# Shaping a nanobody against a HicB antitoxin

A histidine sits on a strand of the target, a bacterial HicB family antitoxin from a type II toxin-antitoxin system. Beside its sheet runs a helix that mixes acidic and hydrophobic side chains, and the starting nanobody (VHH) reaches across both surfaces.

Target sequence: MKIFTAIVERDSDTKLYVGYVPGFPGAHSQAESLDELQENLREVIEMLLEDEDLAFETEFVGTQQIAIQ

Starting nanobody: EVKLVESGGGLVQPGGSLRLSCAASGFTFSDYMMGWYRQTPGKQRDLVADILPEGYPFYGDSVKGRFTISRDNTKNTVYLQMNSLKPEDTAVYYCAALYQKKGARQYWGQGTQVTVSS

Here is the predicted structure of the unmutated complex.
Amino acid sequence: MKIFTAIVERDSDTKLYVGYVPGFPGAHSQAESLDELQENLREVIEMLLEDEDLAFETEFVGTQQIAIQ
Amino acid sequence: EVKLVESGGGLVQPGGSLRLSCAASGFTFSDYMMGWYRQTPGKQRDLVADILPEGYPFYGDSVKGRFTISRDNTKNTVYLQMNSLKPEDTAVYYCAALYQKKGARQYWGQGTQVTVSS
């Protein structure tokens, strides 16, 4: 089992959710709901992992929360 | 039949500009993410840029600020404006179409050569 972390944002123009996996070229999608977005991303990631010629840009190491007073 | 046809490649001097075009047919263009990837001999294919159906772009780190992707859904065409070209940008550039929903699939063009040399 492989686990990928997606960053999820809301596009201010379309109001759709946009999700992408840092450093994983082409591993992104958009959807009207978070459940649909997760399904879309799973489909795309599975497809892209079959491509032996695709280069990853960076290594994902985690997220950090930064508090501002 | 899905068909992706790249054009606009060629030889250019460092610091120059090129504009690539990819004409698409055989699928509902507005449902697909469109993109540009590049490859040099013996290396893996790198993301240059792609653009979601609604126009949200993504760029590879090495081209941010120099390249701009755009799409025209009425002409079924995706463009890559390449400015400030460097010798490191020399590669075959491929147009790609990715369906990024259930039933995900991808299609590739034949590629167009871009050579940046003095």
């Amino acid at each position: 089992m492989k686990i990928f972390t997606a960053i999820v944002e809301r596009d201010s123009d379309t109001k759709l959710y946009v999700g992408y996996v840092p450093g994983f070229p082409g591993a992104h999608s958009q959807a009207e709901s978070l459940d649909e977005l997760q399904e879309n991303l799973r489909e795309v990631i599975e497809m892209l992992l079959e491509d032996e010629d695709l280069a990853f840009e960076t290594e994902f190491v985690g997220t950090q929360q930064i508090a501002i007073q | 039949e899905v068909k992706l046809v790249e054009s606009g490649g060629g030889l250019v001097q460092p610091g120059g500009s090129l504009r690539l075009s990819c004409a698409a047919s055989g699928f509902t263009f507005s449902d697909y993410m469109m993109g540009w990837y590049r490859q040099t001999p013996g290396k893996q294919r790198d993301l240059v840029a792609d653009i979601l159906p609604e126009g949200y772009p993504f760029y590879g780190d090495s081209v941010k600020g120099r390249f701009t992707i755009s799409r025209d859904n009425t002409k079924n065409t995706v463009y890559l404006q390449m400015n400030s070209l460097k010798p490191e940008d020399t590669a075959v550039y491929y147009c790609a179409a990715l369906y990024q929903k259930k039933g995900a699939r991808q299609y590739w063009g034949q590629g167009t050569q871009v050579t940046v040399s003095s």

Every structure and binding change here comes from computation, with no measurement to confirm it. Numbering is sequential along each chain, not an antibody scheme. All replacements are in the nanobody, and each mutant is built on and compared with the baseline, the best design so far.

## 1. What do M33H and D50P do together?

Result: Predicted affinity is lower. In the baseline, M33 in CDR1 and D50 in CDR2 both rest against target H28, and D50 hydrogen-bonds to it. Proline cannot supply that side-chain bond, but the mutant has no reliable modelled placement, and either replacement could be responsible.

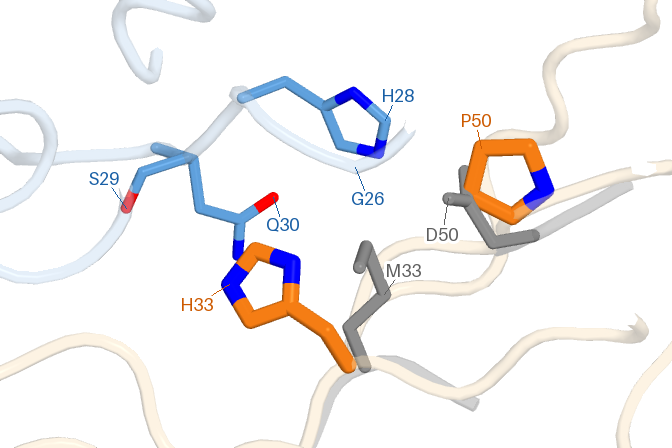
M33H and D50P overlaid on the baseline pose near target H28, with old side chains gray, new ones orange and target residues blue. Each close-up shows one of several predicted models, with close polar atoms joined by dashes; only those that persist from model to model count as bonds in the text.

## 2. How does L98V fare in CDR3?

Result: Computed binding goes up, and L98V joins the baseline. Valine touches target M47 just as leucine does. Elsewhere, binder P53 meets target Q30, binder Q100 hydrogen-bonds to target S29, and binder K101 forms a salt bridge with target E36. The shorter side chain may let the loops settle closer.

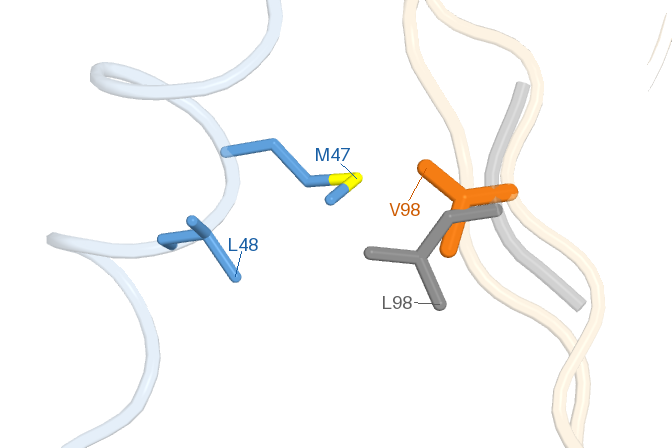
L98V beside target M47 and L48.

## 3. What happens with Q106R?

Result: The predicted effect is positive, so Q106R is kept. Arginine preserves this CDR3 position's contact with target M47 and adds a salt bridge to target D51. Its long stem and charged tip probably suit a spot where a hydrophobic surface borders an acid.

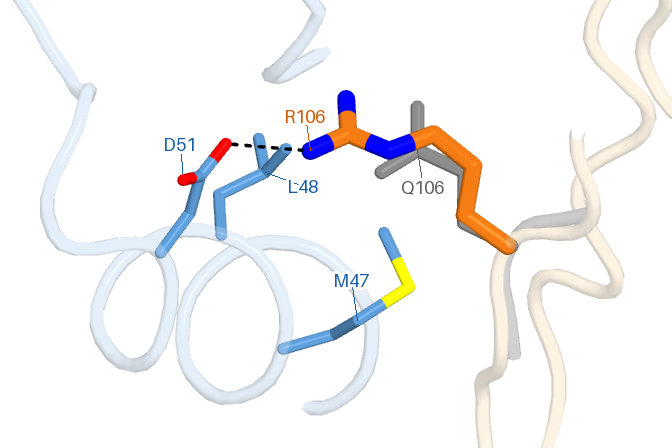
Q106R with target M47, L48 and D51.

## 4. What follows from L52I and F58L?

Result: The mutant scores far below the baseline. Before the change, L52 lies against target H28, S29 and Q30, while F58 covers target V18, Y20 and H28. The mutant cannot be placed with confidence. Both CDR2 replacements remain hydrophobic, which suggests that shape matters at one or both positions.

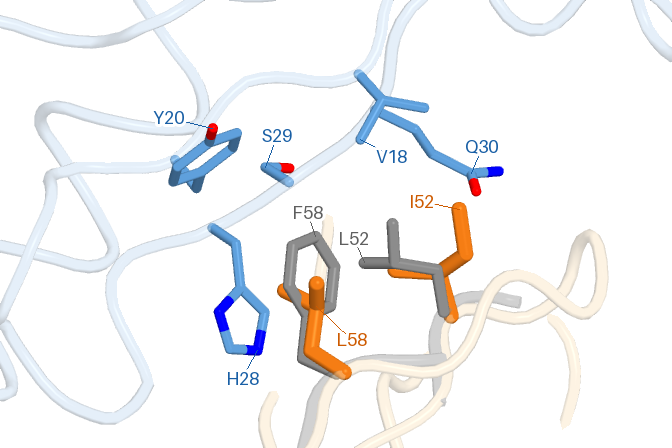
L52I and F58L overlaid on the baseline pose near target V18, Y20, H28 and Q30.

## 5. How do M33N and K102N compare with the baseline?

Result: Computed binding goes down. M33 leans on target H28, and K102 in CDR3 on target E43, whereas the asparagines only graze those partners. Shorter reach may explain the loss, despite a new contact between binder A104 and target V44.

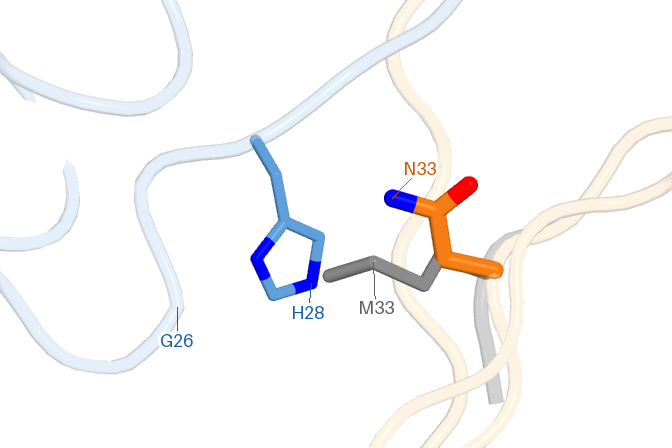
M33N near target G26 and H28.

## 6. What is the effect of L52F with Y56H?

Result: Predicted affinity is about the same, and the baseline stays. F52 keeps leucine's contacts and adds target V18. Also in CDR2, H56 touches target V18 as tyrosine does, but hydrogen-bonds to target D11 instead of E9. Binder E54 gains a hydrogen bond to target Q30. The sheet appears to accommodate this alternative pair of rings.

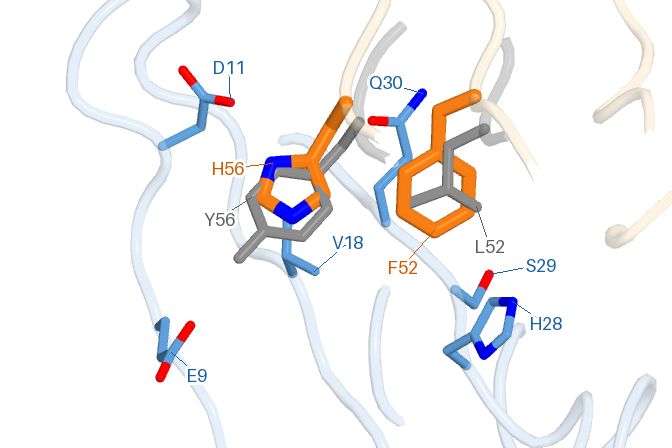
L52F and Y56H among target E9, D11, V18, H28 and Q30.

## 7. What does K101H change?

Result: Computed binding holds roughly level, and the replacement is not adopted. This CDR3 position trades a salt bridge with target E36 for a hydrogen bond to target N40. One polar contact on the helix may compensate for the other.

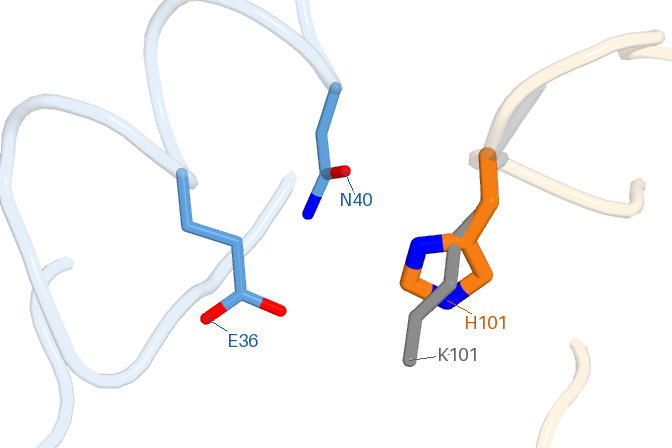
K101H beside target E36 and N40.

## 8. Where do M33S and A104L leave the design?

Result: The predicted effect is strongly negative. Serine loses methionine's contact with target H28 and finds no stable partner. In CDR3, L104 retains alanine's contacts with target E43 and M47, adding target V44 and a backbone hydrogen bond to E43. However, binder Q100 loses its hold on target V44 and the H28 backbone, and binder K101 loses its salt bridge. The loss of methionine, a displaced CDR3 or both could be the cause.

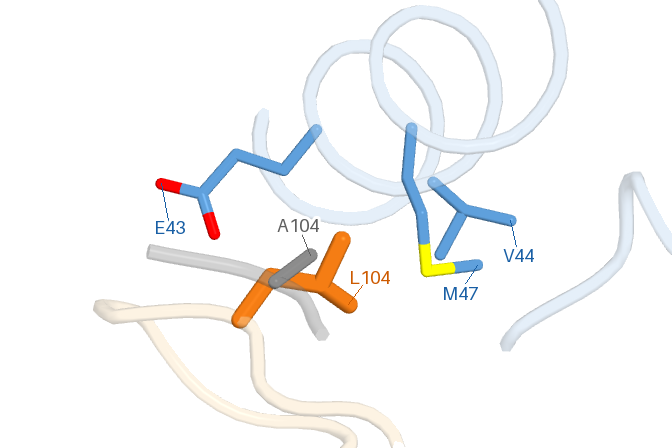
A104L with target E43, V44 and M47.

## 9. What does L52D do on its own?

Result: Predicted affinity is much lower. Where leucine spans target H28, S29 and Q30, aspartate reaches only Q30. Binder Y56 also loses its hydrogen bond to target E9, and binder F58 leaves target V18. New CDR3 contacts do not make up the difference. A short, charged side chain seems poorly suited to covering this strand.

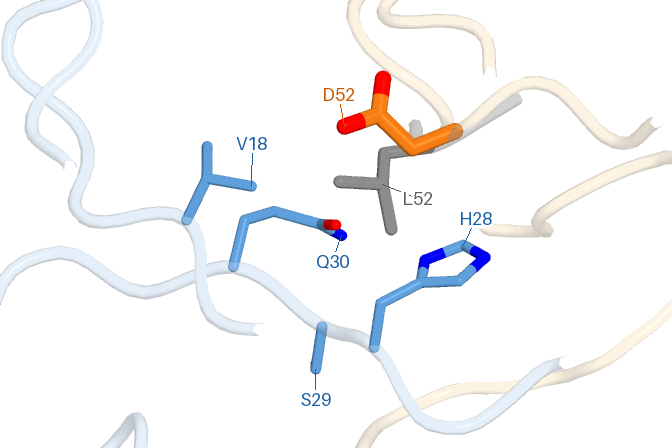
L52D near target V18, H28, S29 and Q30.

## 10. How does the pair E54G and F58Y fare?

Result: This mutant scores above the baseline, and both CDR2 replacements carry forward. Glycine gives up glutamate's packing against target L16 and Q30 and hydrogen-bonds to Q30 through its backbone. Tyrosine keeps the ring against target Y20 and H28, though not V18. Removing an acid near an acidic target may help, but neither replacement is tested alone.

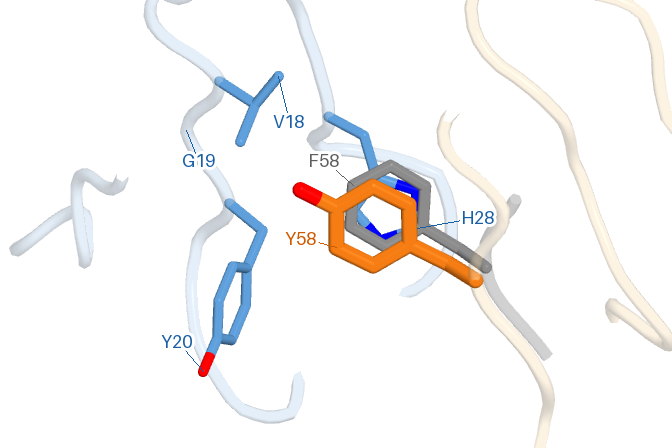
F58Y beside target V18, G19, Y20 and H28.

## 11. What comes of V98Y?

Result: Computed binding goes down. Like valine, tyrosine contacts target M47, but binder Q100 loses its hydrogen bond to the target H28 backbone and its packing against target S29 and V44. With valine ahead of both leucine and tyrosine, extra bulk here probably disturbs the seating of CDR3.

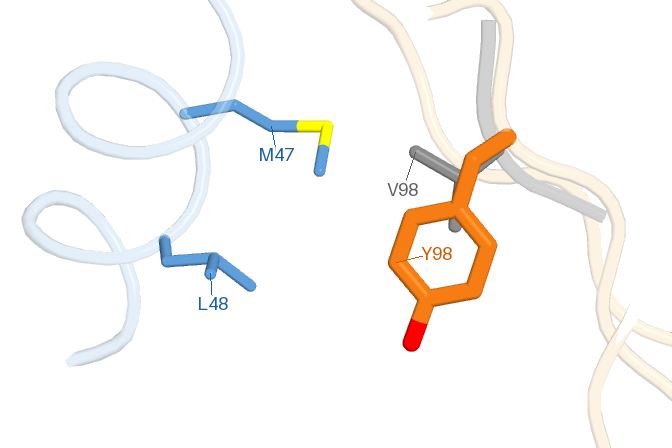
V98Y next to target M47 and L48.

## 12. What happens when Q100I accompanies G103S?

Result: Predicted affinity is higher, and the pair enters the baseline. Isoleucine drops glutamine's hydrogen bonds to target S29 and the H28 backbone while staying against target V44. Serine retains glycine's backbone bond to target E43. Nearby, binder A104 gains target V44 and leaves M47, and binder K102 leaves target E43. A hydrophobic partner for V44 or a less flexible CDR3 might help, though the contacts alone do not explain the gain.

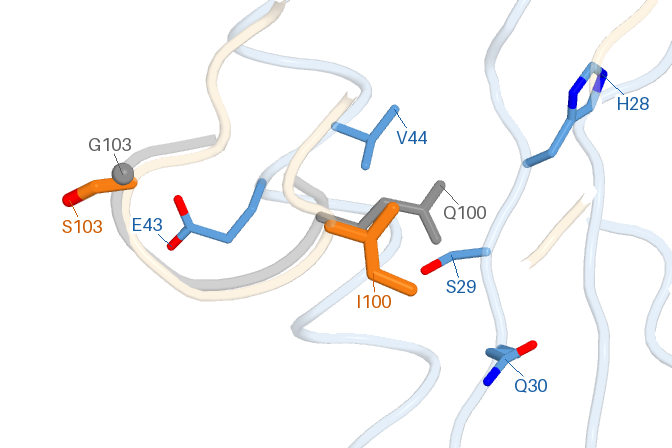
Q100I and G103S with target H28, S29, E43 and V44.

## 13. How does R106K compare?

Result: The predicted effect is negative. Lysine still lies against target M47 but lacks the salt bridge to target D51, and binder D50 loses its packing on target H28. Positive charge alone seems insufficient: arginine's longer reach and broader tip may provide a link that neither lysine nor glutamine makes.

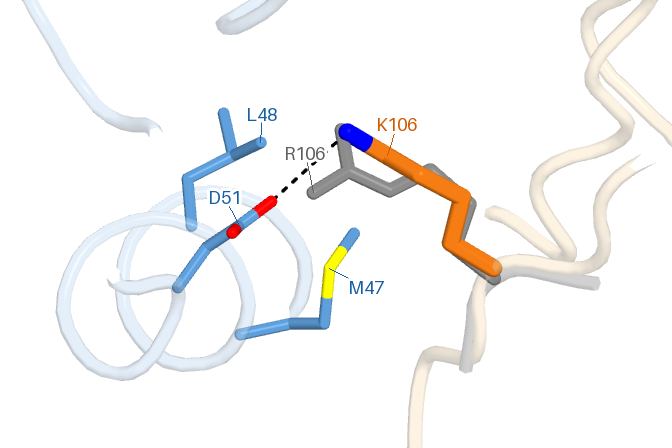
R106K near target M47, L48 and D51.

## 14. What is the effect of Y58E?

Result: The mutant scores below the baseline. In the current baseline, tyrosine rests on target Y20 and H28 and hydrogen-bonds to the backbone of target G19. Glutamate merely brushes target F24, P25, G26 and H28, and binder D50 no longer packs against H28. This patch appears to prefer a broad ring to a flexible acid.

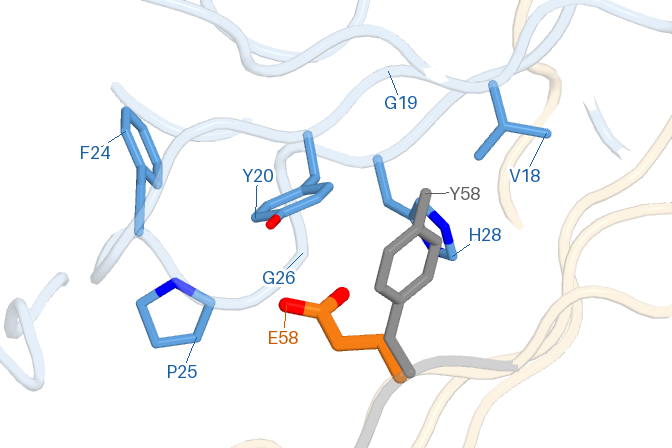
Y58E among target G19, Y20, F24, P25, G26 and H28.

## 15. What do G54S and K101T do together?

Result: Predicted affinity is lower. Serine keeps glycine's backbone hydrogen bond to target Q30 and adds a side-chain bond. K101 only skims target E36, N40 and E43 in this baseline, and threonine skims N40. These contacts leave the decline unexplained.

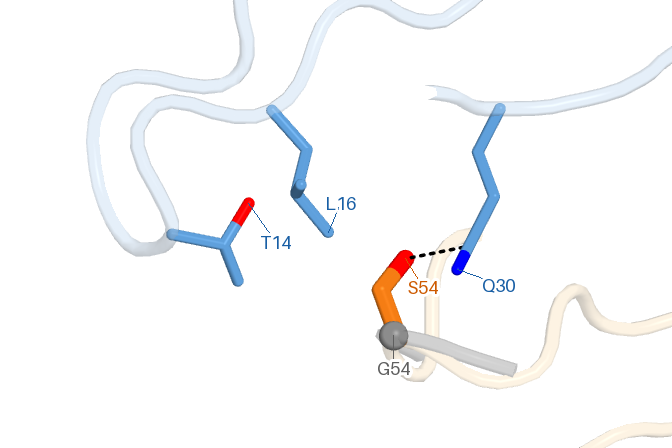
G54S with target T14, L16 and Q30.

## 16. How do L52N and A104I fare?

Result: Computed binding goes down sharply. Baseline L52 covers target V18, H28, S29 and Q30, while A104 fits against target E43 and V44. No dependable pose emerges for the mutant. Polarity at the sheet or crowding at the helix could be responsible.

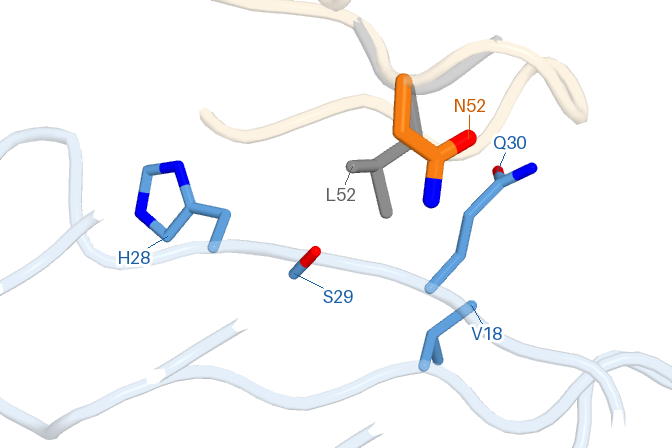
L52N overlaid on the baseline pose near target V18, H28, S29 and Q30.

## What this target wants from a binder

The best design is mutant 12, which carries E54G, F58Y, L98V, Q100I, G103S and Q106R. Its predicted affinity is far higher than the starting nanobody's, and its interface is modelled with confidence.

Final nanobody: EVKLVESGGGLVQPGGSLRLSCAASGFTFSDYMMGWYRQTPGKQRDLVADILPGGYPYYGDSVKGRFTISRDNTKNTVYLQMNSLKPEDTAVYYCAAVYIKKSARRYWGQGTQVTVSS

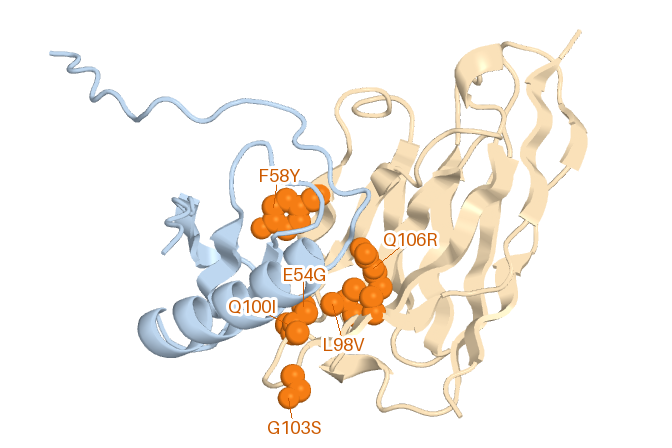
The final complex, with the target pale blue, the binder pale orange and side chains that differ from the start as orange spheres.

On the sheet, the predictions favor surrounding target H28 with binder M33, a hydrogen-bonding D50, leucine at 52 and an aromatic ring at 58. Binder Y56 reaches target E9, and G54 bonds to target Q30 through its backbone. G54 and Y58 are favored as a pair, while F52 is tolerated alongside H56.

Along the helix, they favor a compact valine at binder position 98 against target M47, and arginine at 106 to link target M47 and D51. Binder I100 and S103, also favored together, meet target V44 and E43 respectively.

The clearest things to avoid in the binder are an acid at 52 or 58, a bulky ring at 98 and lysine at 106. Replacing M33, enlarging A104 or combining I52 with L58 also accompanies lower predicted affinity, although that evidence comes only from paired replacements.